Interviewer: The site on this DUF192 domain-containing protein from Flavobacteriaceae is mostly loops, with greasy and charged side chains intermingled. A binder has to cover the former without stranding the latter away from water. Ours is a 63-residue minibinder.

The target sequence is: MKRILISGVLLAFLFASEGCKDKQESKVLTREVVFTKEGEVSLKKAANDSLLAQFNIEIADDAYQIETGLMYRTSMNDDQGMLFFLNEERIQSFYMKNTEIPLDIIFINSDKKVVNIHKNAKPFDQTSLFSEGPAIYVLEVNAGLTDLWELQPGDKVDWNH

The starting binder is: MTELERKILQALKLAIKIAESILTGEEEDEKPPYRIASSRKDNIKLLAKVIKYIEKKIKEENQ

Structure prediction before any mutation:
Amino acid sequence: MKRILISGVLLAFLFASEGCKDKQESKVLTREVVFTKEGEVSLKKAANDSLLAQFNIEIADDAYQIETGLMYRTSMNDDQGMLFFLNEERIQSFYMKNTEIPLDIIFINSDKKVVNIHKNAKPFDQTSLFSEGPAIYVLEVNAGLTDLWELQPGDKVDWNH
Amino acid sequence: MTELERKILQALKLAIKIAESILTGEEEDEKPPYRIASSRKDNIKLLAKVIKYIEKKIKEENQ
């Protein structure tokens, strides 16, 4: 009887130590989402149709993809972007909640023309970023690229997928 | 429907949505992590932006 009680106490200590494993499980979770090319976008100058940029895109066109976007991603290449297909052309409101990648956010109307650009949107910033007129598409690229391309309101956006 | 009429409709729908959230006690703190800003505070700011766009369009038509 004394030996069974000692073994029971040792088992109780082993069970008490299992409480630490809950913290180990949280550290192994990978959040990496690999970019998957789903199409290509071309940006062109309104005045003369000169090509400003051409790069690969992922498409966000269902409720989950639109709601998630680039959230939790740690990086994106400069030749990559995300194109959102929204449900209704209207004044839109985006923000950088749970978004780690610094972005340029490009609002696009149904004529496939740039409405406005929010440059250098700050990671995790919950400040609302508005379209300045009706928009139905959003294109997101790494911060600074729209300046490099000299992209302006009225410039043309085209894509295939 | 004209573009101006569509924007007025957007403004009215936003105003109703804001009023309903106040009456039901819906709070932005419980929304999932979305890229589209949709809290009560966000919708108030959005409504102000839509009204400013409407005012701009009316002013342009009067020129």

How should I read the outcomes?

Designer: Every structure and outcome here is a computed view of the interface, not a laboratory measurement. Each trial mutates the binder and is compared with the parent sequence, the best design so far. The starting binder has no reliable placement on the target.

Interviewer: Is Y34E+R35F+L46M a gain-of-affinity change?

Designer: No, predicted affinity falls. The binder's loop gains an acid and trades a positive charge for an aromatic ring, while helix 2 gains a flexible methionine. Neither design docks convincingly, so contacts cannot explain the decline.

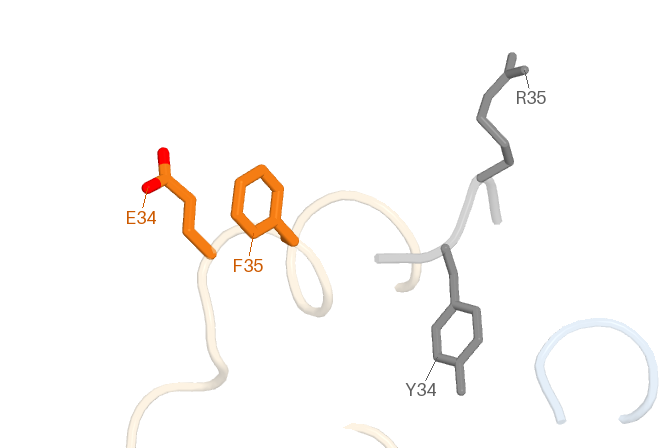
Binder mutations R35F and Y34E, with old side chains gray and new ones orange; target residues, blue in close-ups, are too distant to appear here. Here and below, any dashes link polar atoms that lie close in one sampled model; only those that persist from model to model count as bonds in the text.

Interviewer: Q10A+Y53W: good idea or bad idea for binding?

Designer: Bad idea; predicted binding drops. Helix 1 loses an amide and helix 2 gets a larger ring. The binder still has no settled position, leaving the cause unclear.

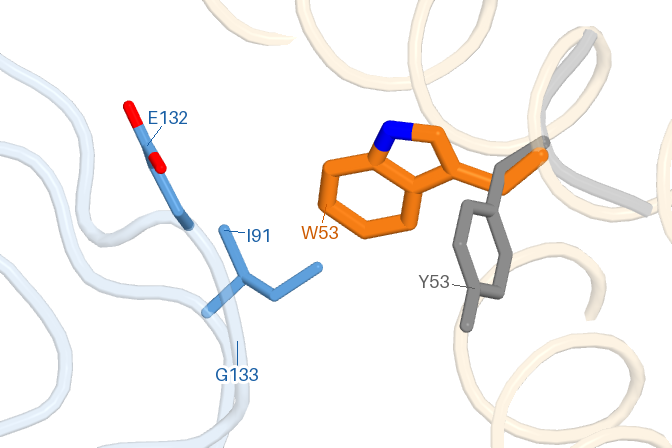
Binder mutation Y53W with target I91, E132 and G133.

Interviewer: Estimate whether D42N+L46S improves, impairs, or maintains binding.

Designer: It likely impairs binding, by the prediction. Helix 2 gives up a negative charge and a hydrophobic side chain, with no trustworthy contacts to compare before or after.

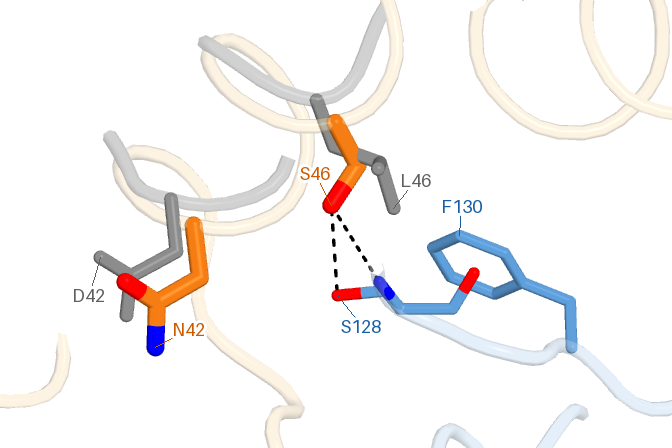
Binder mutations L46S and D42N with target S128 and F130.

Interviewer: How would you describe the impact of A37P?

Designer: Strongly positive for predicted binding. The binder now has a defined placement, with P37 in its loop resting against target S93, F94, Y95 and S128. Proline restricts the backbone and offers a compact nonpolar ring, so it may both shape the loop and suit this aromatic patch. This becomes the parent sequence.

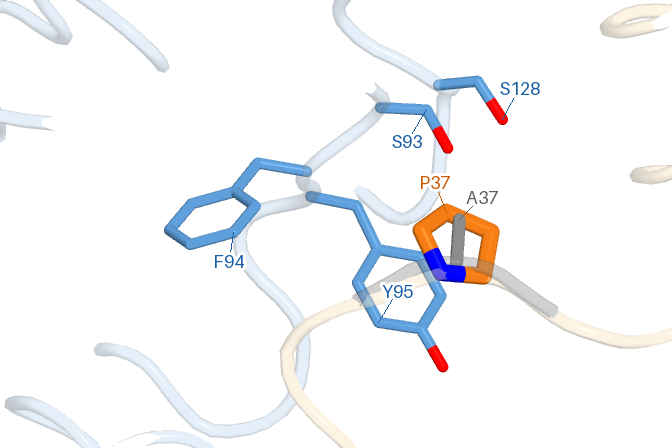
Binder mutation A37P with target S93, F94, Y95 and S128.

Interviewer: Does R35N+D42E gain affinity?

Designer: No, predicted affinity falls sharply, and the placement is lost. Binder R35 makes backbone hydrogen bonds with target E67 and Y95, lies against target M71, and forms a salt bridge with target E140. Asparagine lacks the reach and charge for that bridge. Binder D42 only grazes target S128, so I suspect R35N, though it isn't isolated.

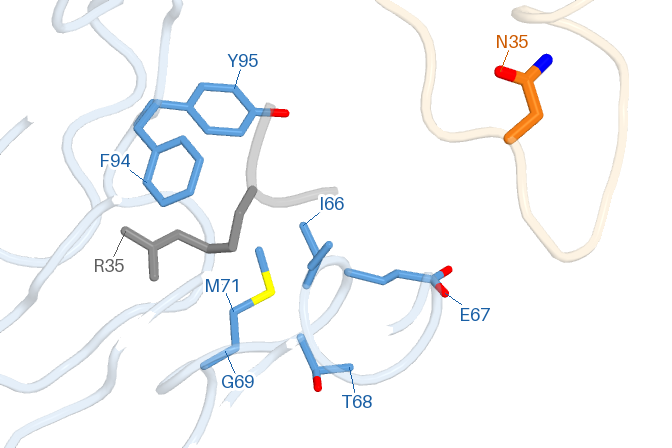
Binder mutation R35N with target residues including E67, M71, F94 and Y95.

Interviewer: Is K17A+K49L a good idea or a bad one?

Designer: A bad one; modelled binding drops steeply and docking becomes uncertain. Binder K17 in helix 1 pairs with target E88, albeit near the like charge of target R90. Binder K49 in helix 2 lies on target F130 and pairs with target E132. Nonpolar replacements can form neither salt bridge, and either loss could matter.

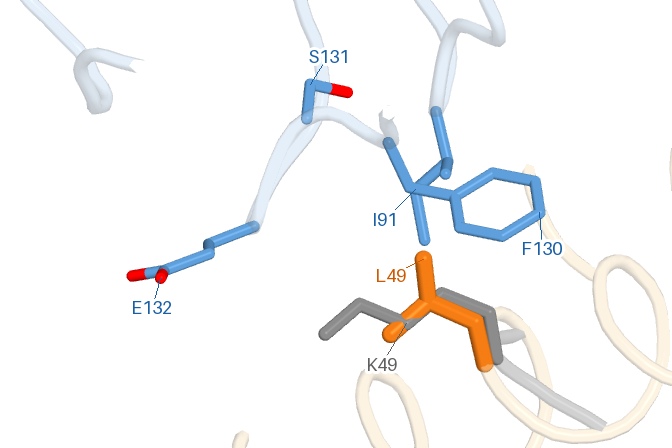
Binder mutation K49L with target I91, F130, S131 and E132.

Interviewer: Would L14E+P37L improve, impair, or maintain binding?

Designer: It is predicted to impair it severely, leaving no dependable placement. Binder L14, in helix 1, leans on target R90. Glutamate might seem a natural partner there, but it arrives with the removal of the proline, which plausibly loosens the loop. Their effects can't be separated.

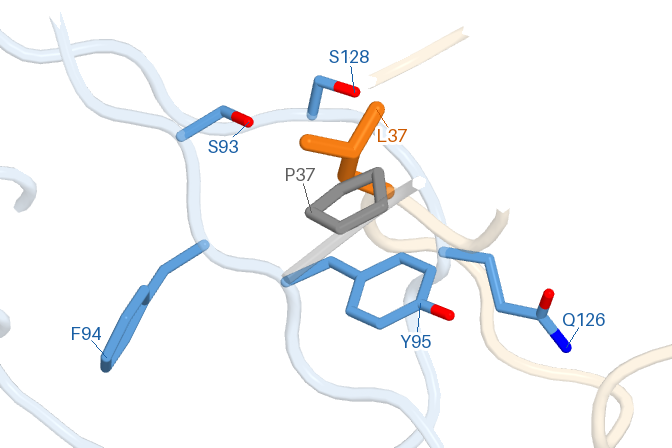
Binder mutation P37L with target residues including S93, F94 and Y95.

Interviewer: What is the impact of Y53W alone?

Designer: Strongly negative, in the prediction. Binder Y53 sits against target I91, G133 and P134, and with tryptophan the binder no longer settles. The larger ring may fit that surface less comfortably.

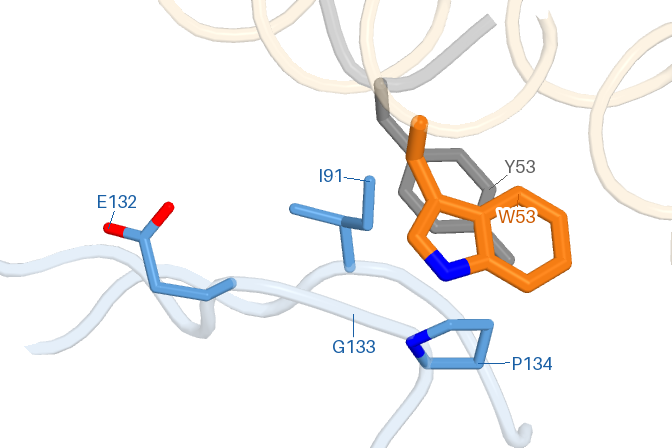
Binder mutation Y53W with target I91, E132, G133 and P134.

Interviewer: Is P37Y+K45R a gain-of-affinity pair?

Designer: No, computed affinity is much lower, with no clear docking. Binder K45, in helix 2, only brushes target F130, whereas P37 nestles against target F94 and Y95. Tyrosine offers a ring but lacks proline's backbone constraint, which seems the likelier problem.

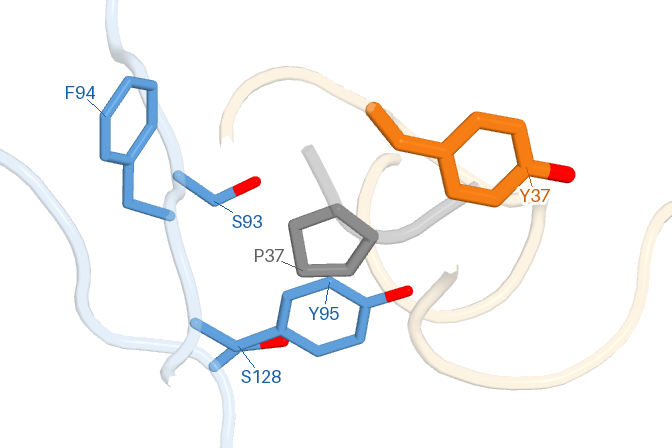
Binder mutation P37Y with target S93, F94, Y95 and S128.

Interviewer: K17Y+V50M: good or bad for binding?

Designer: Bad; expected binding drops a long way, and the placement dissolves. Tyrosine cannot keep the salt bridge to target E88, and the longer methionine in helix 2 may crowd target I91, which valine touches. Either could be responsible.

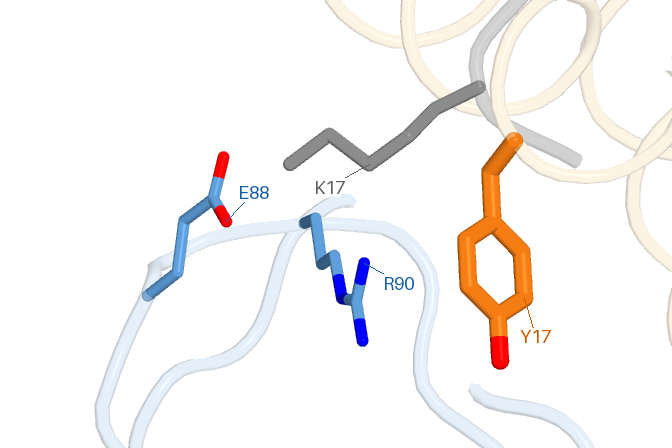
Binder mutation K17Y with target E88 and R90.

Interviewer: What's your estimate for E30Q+P37H+K49R?

Designer: It likely impairs binding greatly, as modelled, and no stable arrangement emerges. Binder E30, in the loop, has no lasting target contact, and arginine preserves the charge that K49 presents to target E132. That points tentatively to losing the proline again.

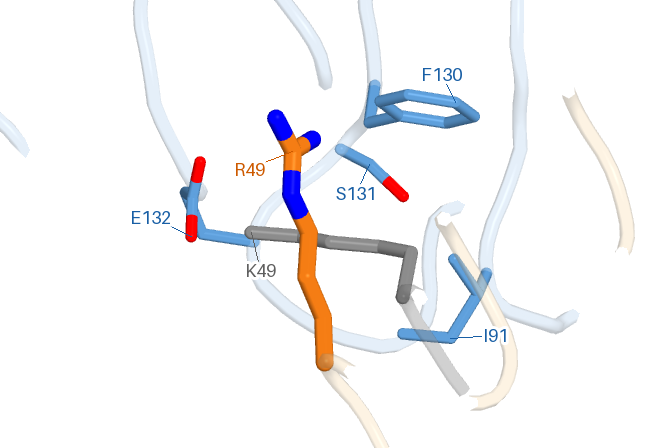
Binder mutation K49R with target I91, F130, S131 and E132.

Interviewer: How would you describe the impact of E3D+K7A+Q10N?

Designer: Strongly positive for predicted binding, and this becomes the parent sequence. All three helix 1 side chains get shorter, but none touches the target consistently before or after. Binder R35 even loses its backbone hydrogen bond with target E67. The contacts don't explain this gain.

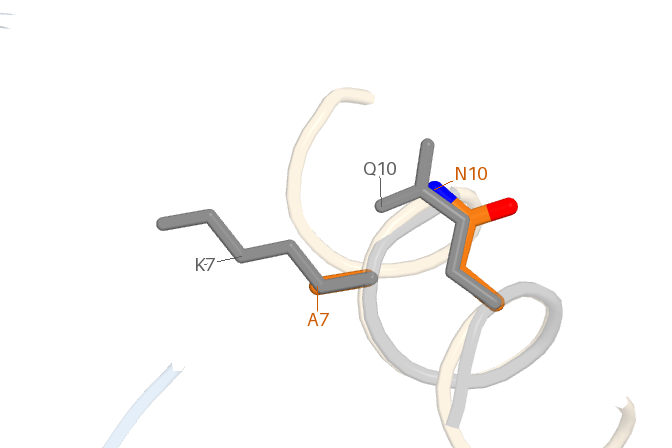
Binder mutations Q10N and K7A, with no target residue near enough to show.

Interviewer: Is K31D a gain-of-affinity substitution?

Designer: No, predicted affinity is about the same, so the parent sequence stays. The loop lysine has no regular partner, while aspartate hydrogen-bonds to target Y95 and makes a backbone hydrogen bond with target K97. Binder P32 and R35 gain backbone bonds with target K97 and E67, respectively. However, binder R35 loses touch with target F94, and binder P37 with target S128. New hydrogen bonds may yield little because they replace bonds to water.

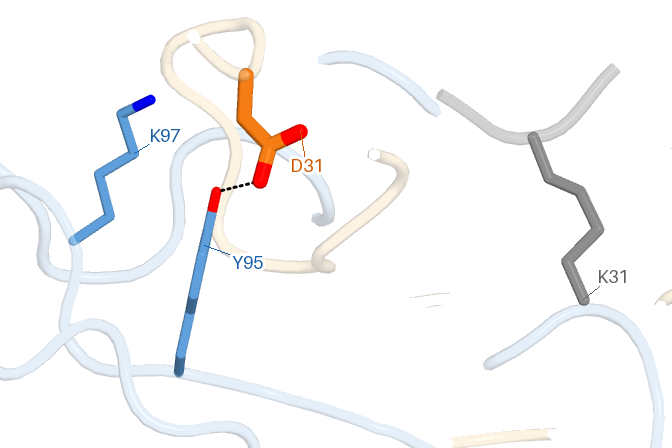
Binder mutation K31D with target Y95 and K97.

Interviewer: Good idea or bad idea: K31E+Y34F+Y53W?

Designer: Bad idea; predicted binding drops sharply, and the binder shifts. Its E31 finds no steady partner. Binder Y34 lies against target Y64 and E67; phenylalanine keeps E67, loses Y64 and adds a backbone hydrogen bond to target Y95. Binder W53 retains tyrosine's contacts. Its earlier showing alone makes it a suspect, but the contacts don't settle the blame.

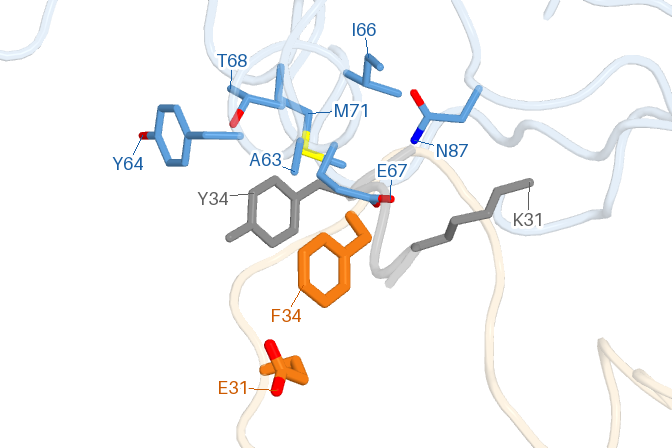
Binder mutations Y34F and K31E with target residues including Y64, E67 and M71.

Interviewer: Estimate whether Y34P improves, impairs, or maintains binding.

Designer: It likely impairs it, according to the prediction. Proline keeps contact with target E67, exchanges target Y64 for M71, and gains a backbone hydrogen bond to target Y95. Those contacts don't account for the decline; perhaps this part of the loop tolerates rigidity poorly.

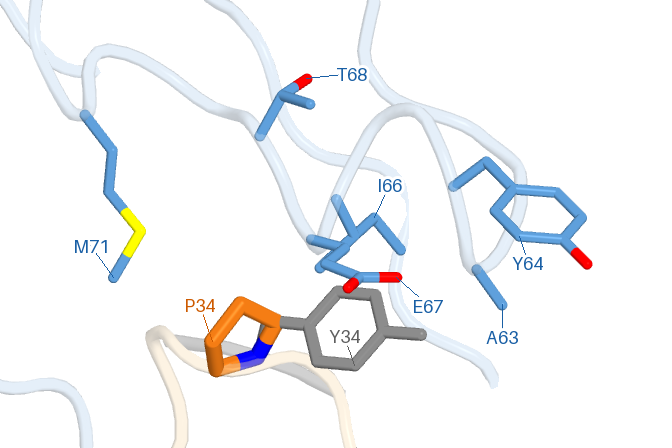
Binder mutation Y34P with target residues including Y64, E67 and M71.

Interviewer: What impact does R6I+Y34S have?

Designer: A positive one on predicted binding, making this the parent sequence. Binder R6, in helix 1, has no persistent contact, whereas isoleucine meets target E89 and P134. Serine keeps target E67 but gives up target Y64. Elsewhere, binder D3 reaches target P134, binder N10 hydrogen-bonds to the backbone of target I91, and binder K13 pairs with target E88. Closer engagement of helix 1 may outweigh the loop's lost contacts, though neither mutation is tested alone.

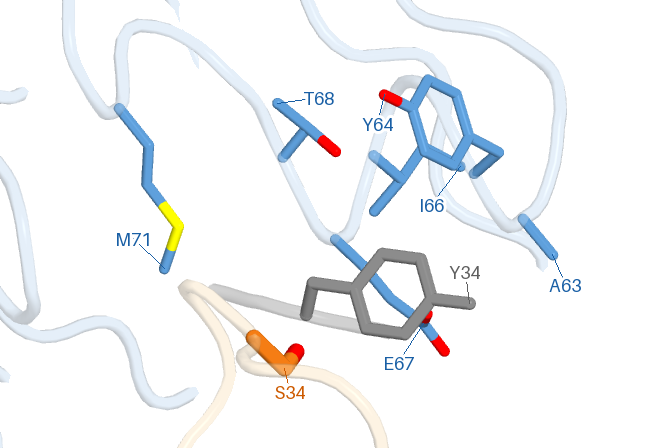
Binder mutation Y34S with target residues including Y64, E67 and M71.

Interviewer: Does L46I gain affinity?

Designer: No, it reduces predicted affinity. Binder L46 spans target I91 and F130; isoleucine keeps F130 but meets target S93 instead of I91. Branching nearer the backbone apparently trades a hydrophobic partner for a less suitable polar one.

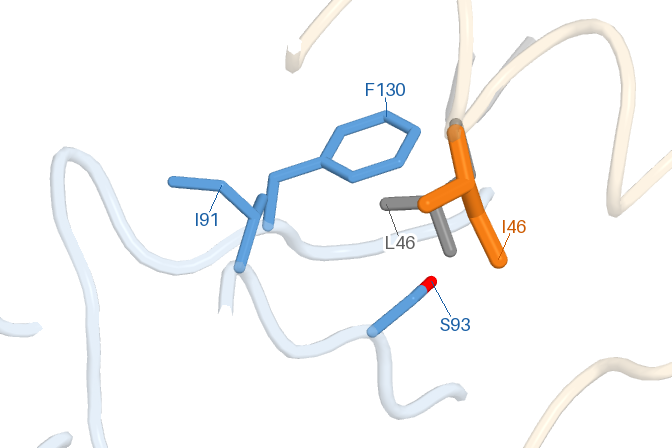
Binder mutation L46I with target I91, S93 and F130.

Interviewer: N10R+R35Q: good idea or bad?

Designer: Bad; modelled binding falls steeply and the placement becomes unreliable. Binder N10 bonds to the backbone of target I91 beside target R90, which could repel an incoming arginine. Binder R35 hydrogen-bonds to target T99 and pairs with target E140, and neutral glutamine cannot replace that salt bridge. Both mutations may contribute.

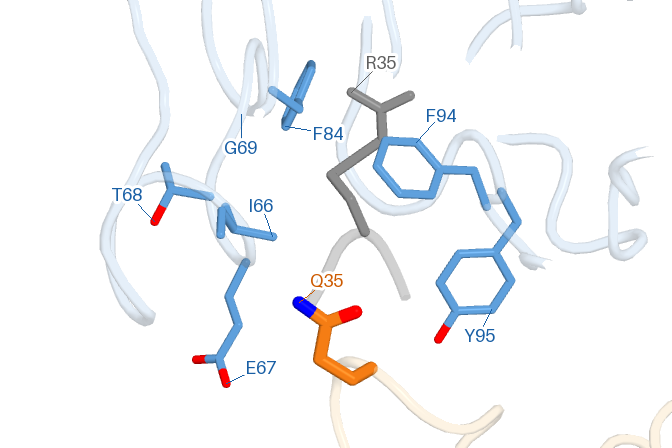
Binder mutation R35Q with target residues including E67, F94 and Y95.

Interviewer: Which design comes out best overall?

Designer: The one carrying E3D+R6I+K7A+Q10N+Y34S+A37P. It is predicted to bind far better than the start, with a confidently modelled interface.

Its sequence is: MTDLEIAILNALKLAIKIAESILTGEEEDEKPPSRIPSSRKDNIKLLAKVIKYIEKKIKEENQ

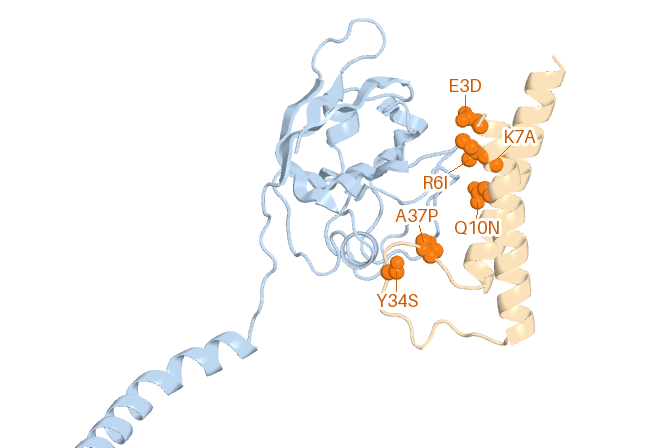
The whole final complex, with the target pale blue, the binder pale orange, and side chains that differ from the start as orange spheres.

Interviewer: So what does this target want from a binder?

Designer: In the binder's loop, the predictions favor proline at 37, against target S93, F94 and Y95. They also favor a long, positive arginine at 35, reaching target E140 while its backbone bonds with target E67 and Y95. A small serine is acceptable at 34.

On helix 2, they favor L46, V50 and Y53 covering target I91, with binder K49 paired to target E132. On helix 1, the favored design sets hydrophobic I6 against target P134, the N10 amide by the backbone of target I91, and positive K13 by target E88.

They disfavor tryptophan at binder position 53, isoleucine at 46 and proline at 34, each tested alone. Replacing binder P37, R35 or K49 also looks risky, though that evidence comes from combined mutations.